Biochemist: Which surface of the target does the antibody Fv cover?

Structural biologist: Mostly strands, along with neighbouring loops, on a DUF3284 domain-containing protein from Absicoccus. The patch mixes hydrophobic, polar and charged side chains. All structures and binding effects here are computed, with no experimental measurements behind them.

Biochemist: The target sequence is: MEIQMKLKVSAHDFYTLLIQSLINDIQNVTHHTITEQELLGYRYKKKSTQRKGSMIKVHVKKLLPDQEYLVHFTTSIDKSILHYQLTSIDEKHCLVTYTEEYSRFDQQELPASSLRAQKRRAKKMIKAIEQSIIKNSKSKQ

The starting design, numbered sequentially along each chain, is: VH: QVKLVQSGAEVKKPGASVKVSCKASGYNITKHPFAWVRQAPGQGLEWIGEIIPVVDHTNYAQKFQGRATMTADTSTSTVYMELSSLRSEDTAVYYCARFIPGSQSLGVWGQGTTVTVSS VL: DIQMTQSPSSLSASVGDRVTITCQASQDIRGYLNWYQQKPGKAPKLLIYYTNYLESGVPSRFSGSGSGTDYTFTISSLQPEDIATYYCQQKMLRTSTFGGGTKVEIK

Predicted complex (target, then binder):
Amino acid sequence: MEIQMKLKVSAHDFYTLLIQSLINDIQNVTHHTITEQELLGYRYKKKSTQRKGSMIKVHVKKLLPDQEYLVHFTTSIDKSILHYQLTSIDEKHCLVTYTEEYSRFDQQELPASSLRAQKRRAKKMIKAIEQSIIKNSKSKQ
Amino acid sequence: QVKLVQSGAEVKKPGASVKVSCKASGYNITKHPFAWVRQAPGQGLEWIGEIIPVVDHTNYAQKFQGRATMTADTSTSTVYMELSSLRSEDTAVYYCARFIPGSQSLGVWGQGTTVTVSS
Amino acid sequence: DIQMTQSPSSLSASVGDRVTITCQASQDIRGYLNWYQQKPGKAPKLLIYYTNYLESGVPSRFSGSGSGTDYTFTISSLQPEDIATYYCQQKMLRTSTFGGGTKVEIK
């Protein structure tokens, strides 16, 4: 599925939050301090919050500062590919193109209702990221 | 295979306007920003501006603000650039180009449109 | 507006030579620099984006480097088909600027 959203935050601020979130996740899970320069190609495992006892393999596939963020998530039964593409509109706005590709290894197709729900969740998530950035910006004033 | 096909050569008098078209084939133009770049005879490349069709947003180089107008027609997969109040120094080849997805670089270029401004 | 100063404006070199072209920006462009090749009568072709990423299908003899305001384009071993004019371009925010170009010729 794919969505596009115009946001009231810069591409730089959005990308920075994605990177900081990724660093925080890695450090919380692995207890290892990591820098942005070490992220590309990085692999780690974490426990699923949705399926107790399941592990999620995370692989950072592509990072292009302020432009592109691509991460693969793999479990024993499925794979998700999360892809952010950022277009700068001006100093305070960007366009986010978000793609999420989901596949099961048993090749079971997703119903149309699942795809609609996936889009709704993605829009909510991106709006929450936007609001977090806006809130942090106001705190620093 | 993505191709950008531009409208044909134009001859204009000073003070007139020109509108160059750029038709994209093989994809939805709302997925990518487009840019316009010109090149005067024997000169280098000059940035005119960009259009982001999905949000109907344009950015122009300061030199062209007030004279350049970029539009898009998603139903025909065509982007346009109109330049008004033409002068002899506007004589150039005008290129449209598409940004590579997820980058600020121009990966696909039209063939160019020669605009000649002479009295 | 960010000014781009590209050097040299022209050069002549022999087949097999290492060729180096530089671009200097008037302010920090944070790696948002692209390199294009243009042959006479043709549209420009993207070679390198975001300082050092090679576009698909571009030979590995082409490379880029740099940071901040100073960027370099290199052809490790010049080939006859590399006769062209090369342009740098910054695209950090809403607007963009090209360098003046470098015409590369074979001796």

What happens with VH V55D in CDR-H2 together with VL Y32W in CDR-L1?

Structural biologist: That mutant is predicted to bind far worse than the starting design. Originally, VH V55 rests against target K6, while VL Y32 hydrogen-bonds to target D66 and lies against D66 and Q67. The mutant has no reliable docked arrangement, so its contacts cannot be read, and this pair alone cannot show which mutation is responsible.

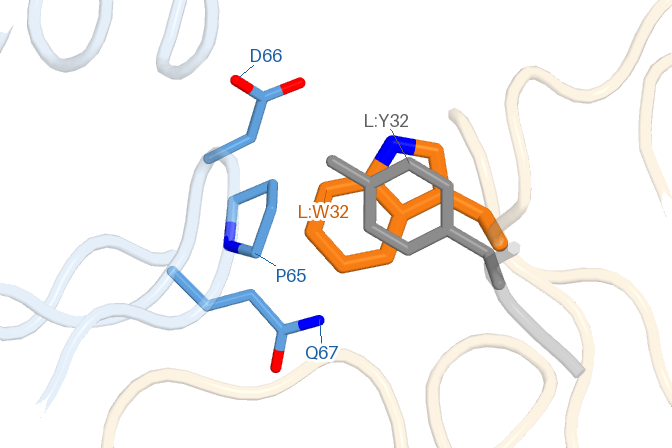
VL Y32W near target P65, D66 and Q67, with the old side chain gray, the new one orange and target residues blue. Dashes in these pictures mark polar contacts in a single prediction; the text follows the consensus of the predictions, so the two can differ.

Biochemist: What about VH S103L in CDR-H3 with VL R94V in CDR-L3?

Structural biologist: They perform about like the start in silico. VH S103 only grazes target L64 and Q67, whereas leucine settles against L64. VL R94 gives up its contact with target D90 and its salt bridge to E91, and valine meets S88 instead. Elsewhere, VH V55 and H57 gain contacts with target I89, and the VH P101 backbone bonds to Q85. Gains and losses may cancel, and neither mutation is kept.

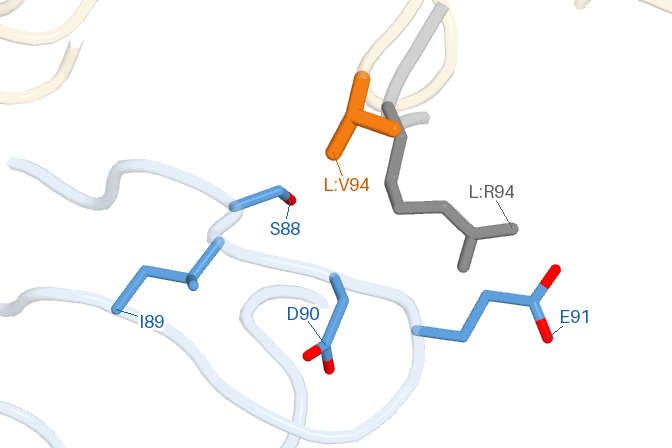
VL R94V beside target S88, I89, D90 and E91.

Biochemist: And VH V55T?

Structural biologist: By the model, it is far less likely to bind. Where valine leans on target K6, threonine yields no trustworthy pose. The two are nearly the same shape, with a hydroxyl replacing a methyl, so I suspect polarity is the problem.

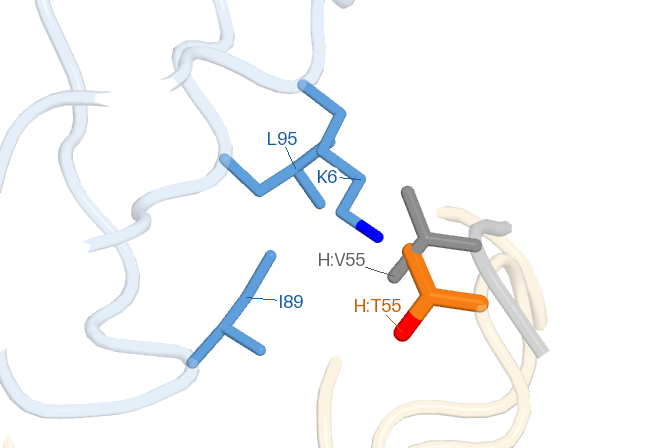
VH V55T with target K6, I89 and L95.

Biochemist: How does VH V55D do alone?

Structural biologist: It underperforms badly in silico, again with no dependable pose. Aspartate might seem a natural partner for target K6, but the hydrophobic I89 and L95 are also nearby, and stripping water from a carboxylate there could be costly. This mutation is enough to account for the first mutant's result, leaving VL Y32W unjudged.

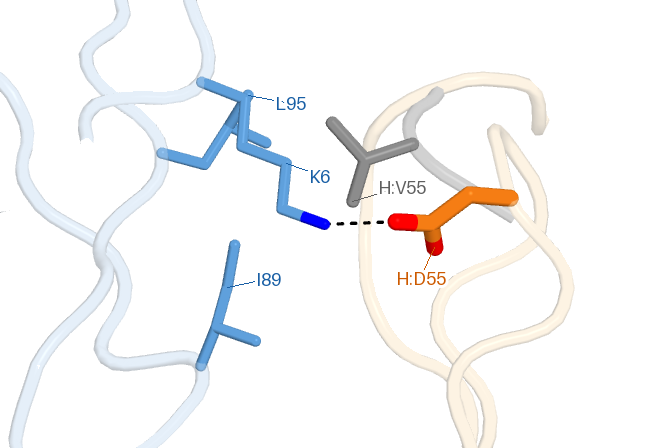
VH V55D with target K6, I89 and L95.

Biochemist: What does VH P101L do in CDR-H3?

Structural biologist: It is predicted to bind better and becomes the current lead. Proline hardly reaches target Q85, while leucine lies against it and hydrogen-bonds to it through the backbone. Replacing proline frees a backbone NH and relaxes the loop's geometry, either of which may help. The gain comes despite VH N59 losing its hydrogen bond to the target I89 backbone.

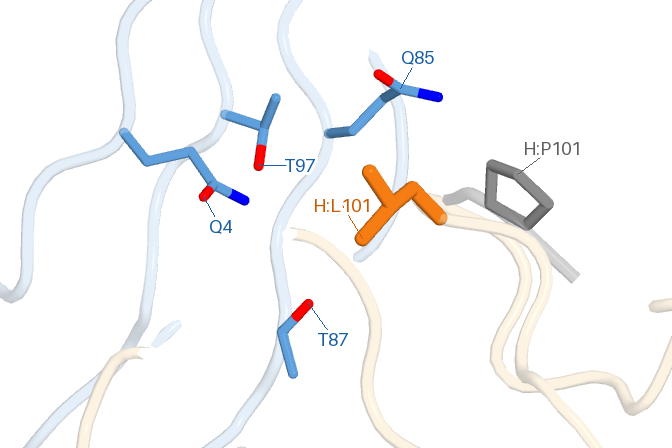
VH P101L among target Q4, Q85, T87 and T97.

Biochemist: On that background, what about VH V55A?

Structural biologist: Predicted binding is essentially unchanged, so valine stays. Alanine touches target I89 in place of K6. Set beside threonine and aspartate, this suggests that a nonpolar side chain matters more here than valine's bulk or its K6 contact.

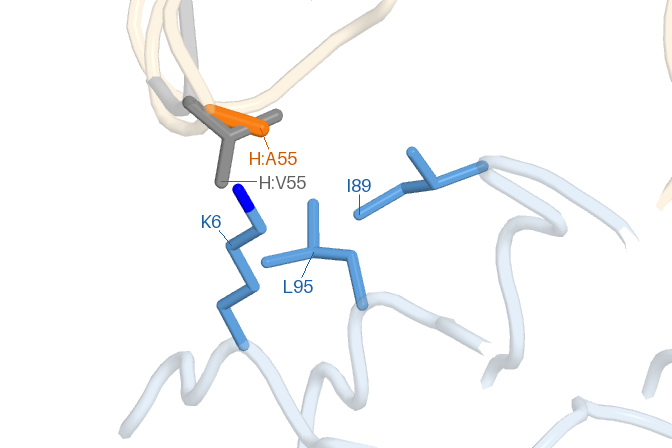
VH V55A with target K6, I89 and L95.

Biochemist: And VH T30H in CDR-H1?

Structural biologist: It ties with the current lead in silico and is not adopted. Threonine only brushes target Q4, and histidine finds no lasting partner. There seems to be little to lose at this edge.

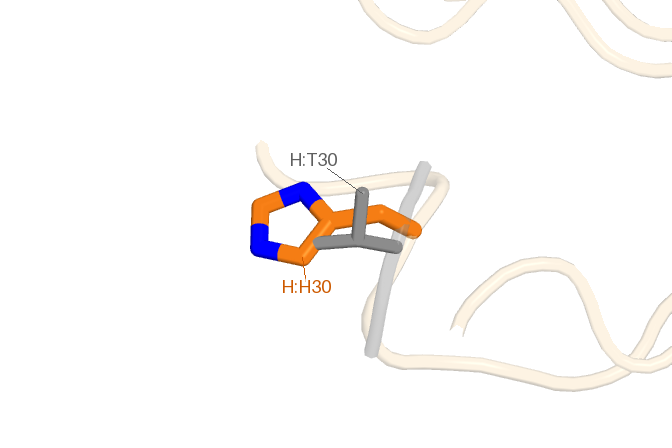
VH T30H, with no target residue close enough to be drawn.

Biochemist: How does VL Y32R fare?

Structural biologist: The model makes it far more likely to bind, and it takes over as the current lead. Tyrosine's hydrogen bond to target D66 and its packing on D66 and Q67 give way to a salt bridge with D66 and a hydrogen bond to the P65 backbone. A long, positive side chain plausibly suits this exposed acidic loop.

CDR-H3 contacts change too. The backbones of VH G102 and S103 now bond to target Q67, while VH Q104 trades its own backbone bond to Q67 for a hydrogen bond to the target L86 backbone. Some of the benefit may therefore be indirect.

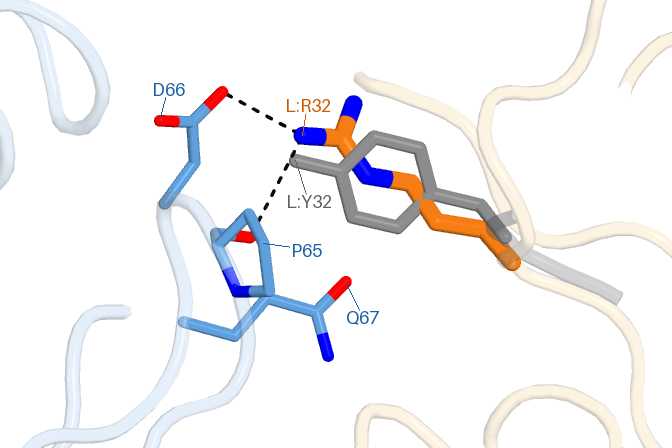
VL Y32R beside target P65, D66 and Q67.

Biochemist: What about VH Q104N in CDR-H3 combined with VL R94V?

Structural biologist: The pair outperforms the current lead in silico, and both mutations are carried forward. The shorter asparagine still rests on target Q67 but loses the bond to L86. Valine again exchanges target D90 and the E91 salt bridge for S88. VH N59 regains its bond to the target I89 backbone, and VL L93 loses contact with D90. These contacts do not clearly explain the gain, and neither mutation appears alone, so neither gets the credit.

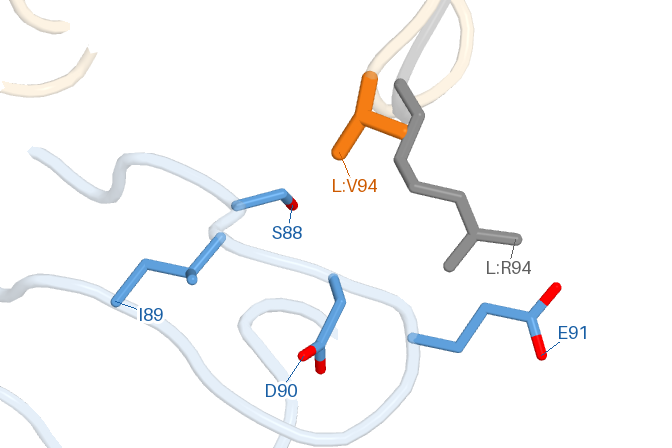
VL R94V with target S88, I89, D90 and E91.

Biochemist: What happens with VH G102L, also in CDR-H3?

Structural biologist: Predicted binding is far worse, so glycine stays. Leucine reaches target E68 and Q85, but glycine's backbone bond to Q67 disappears. So do the backbone bonds from VH L101 to target Q85 and from VH S103 to Q67. The side chain probably pushes the loop out of position, costing more than its packing returns.

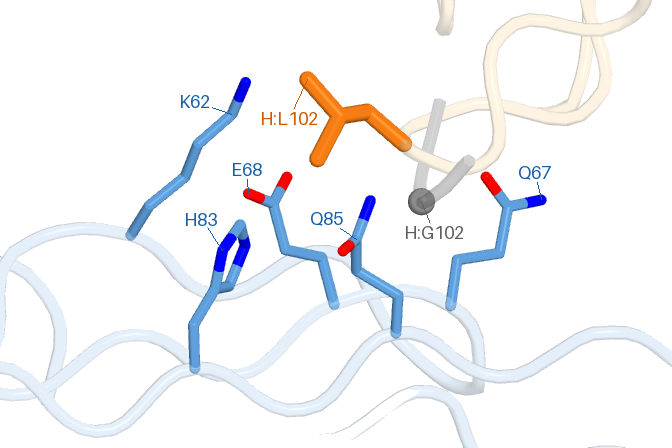
VH G102L among target K62, Q67, E68, H83 and Q85.

Biochemist: And VL R32K?

Structural biologist: By the model, it is about as likely to bind as the current lead, which keeps arginine. Lysine preserves the salt bridge to target D66 and lies against that residue. It drops the bond to the target P65 backbone, which VL Y50 picks up. Positive charge looks like the useful feature the two share.

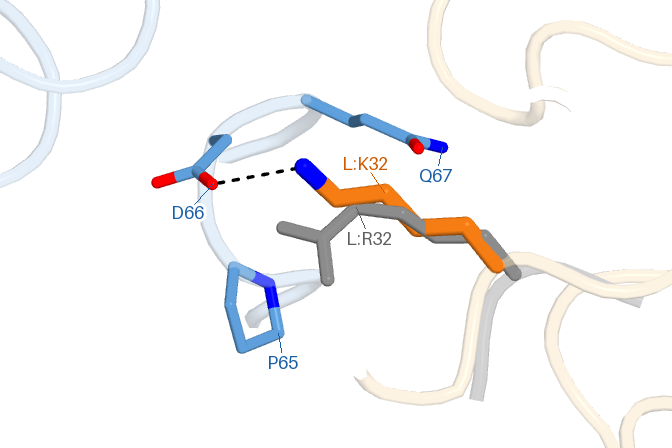
VL R32K beside target P65, D66 and Q67.

Biochemist: What about VL R30K, nearby in CDR-L1?

Structural biologist: It makes no real difference in silico and is not kept. This arginine only skims target D66, and lysine has no stable contact. VL R32 gains packing against D66 while losing its bond to the P65 backbone, suggesting that this bond is dispensable.

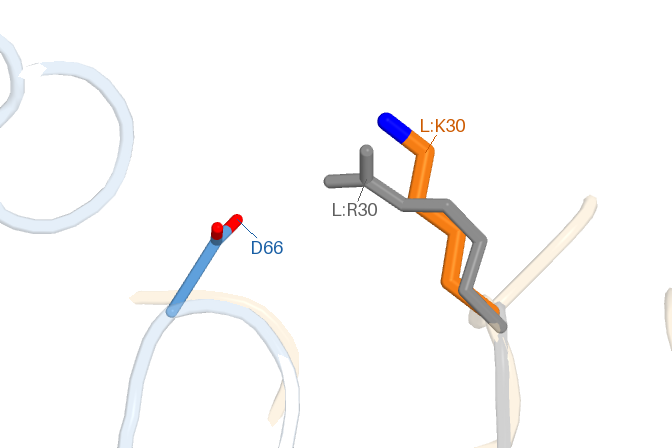
VL R30K near target D66.

Biochemist: How about VH K31S in CDR-H1?

Structural biologist: It is predicted to bind about equally well, and lysine stays. Serine loses the packing and salt bridge with target E2 but keeps the backbone hydrogen bond to Q4. That salt bridge apparently contributes little, perhaps because water competes for both charges.

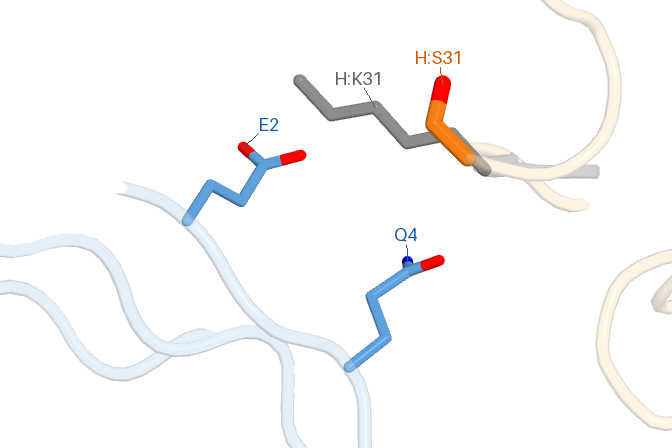
VH K31S with target E2 and Q4.

Biochemist: And VH L101T together with VH G102N?

Structural biologist: This mutant underperforms in silico, so the current lead stands. Threonine keeps leucine's backbone bond and packing with target Q85 but does not reach T97. Asparagine loses glycine's bond to target Q67 and only skims the surrounding residues. VH V55 also loses target I89, while the VH T30 backbone gains a bond to Q4. The result fits a preference for glycine at VH 102, though either mutation could contribute.

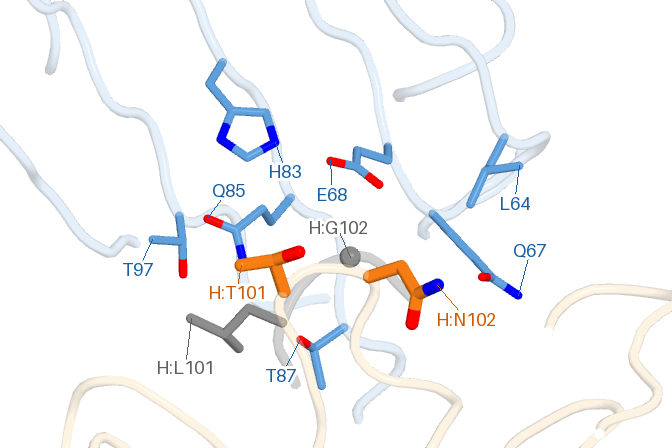
VH L101T and G102N among target L64, Q67, E68, H83, Q85, T87 and T97.

Biochemist: What does VL Y53H do in CDR-L2?

Structural biologist: The model puts it level with the current lead, and tyrosine is retained. The smaller ring still covers target L64 but no longer meets K62, while VL R32 gains packing against D66. Contact with K62 from this position seems optional.

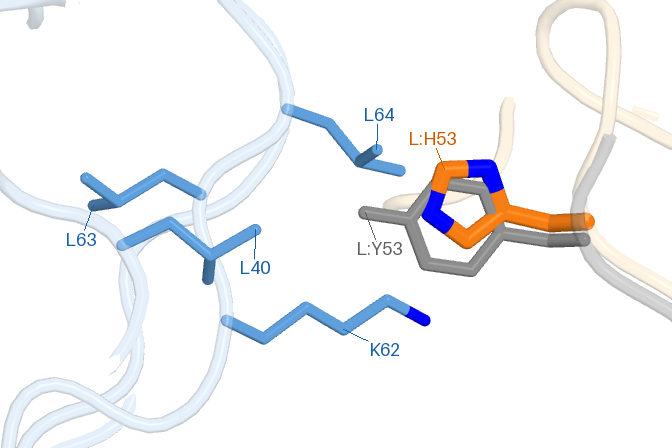
VL Y53H near target L40, K62, L63 and L64.

Biochemist: Which design comes out best overall?

Structural biologist: The one carrying VH P101L and Q104N with VL Y32R and R94V. It is predicted to bind far better than the start, with a confidently modelled interface.

Its sequence is: VH: QVKLVQSGAEVKKPGASVKVSCKASGYNITKHPFAWVRQAPGQGLEWIGEIIPVVDHTNYAQKFQGRATMTADTSTSTVYMELSSLRSEDTAVYYCARFILGSNSLGVWGQGTTVTVSS VL: DIQMTQSPSSLSASVGDRVTITCQASQDIRGRLNWYQQKPGKAPKLLIYYTNYLESGVPSRFSGSGSGTDYTFTISSLQPEDIATYYCQQKMLVTSTFGGGTKVEIK

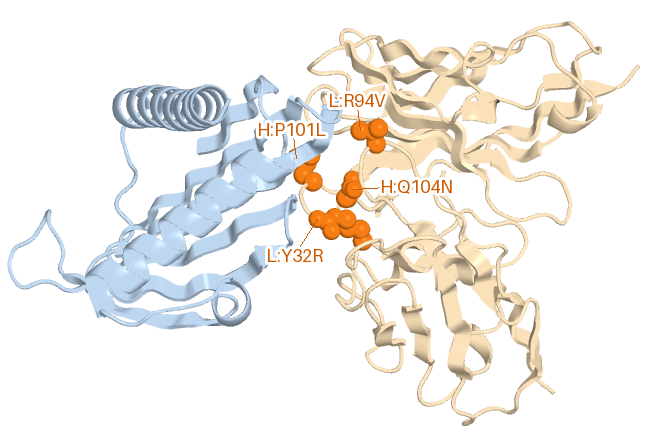
The final complex, with the target pale blue, the binder pale orange and side chains that differ from the start as orange spheres.

Biochemist: So what does this target want from a binder?

Structural biologist: The predictions favor a positive side chain at VL 32, arginine or lysine, facing target D66. They favor a CDR-H3 whose backbone can bond to target Q85 and Q67, with leucine rather than proline at VH 101 and glycine at VH 102. VH 55 does best small and nonpolar, near target K6 and I89.

Around those positions, VL Y49, Y50 and Y53 cover target L64, while VH I52, H57 and N59 engage I89, though most of these are never varied. VH N104 and VL V94 are favored as a pair. The salt bridges to target E2 and E91 appear expendable, and position 30 in each chain tolerates the change tried.

The things to avoid, by the model, are threonine or aspartate at VH 55 and added bulk at VH 102 that disrupts the loop's backbone hydrogen bonds.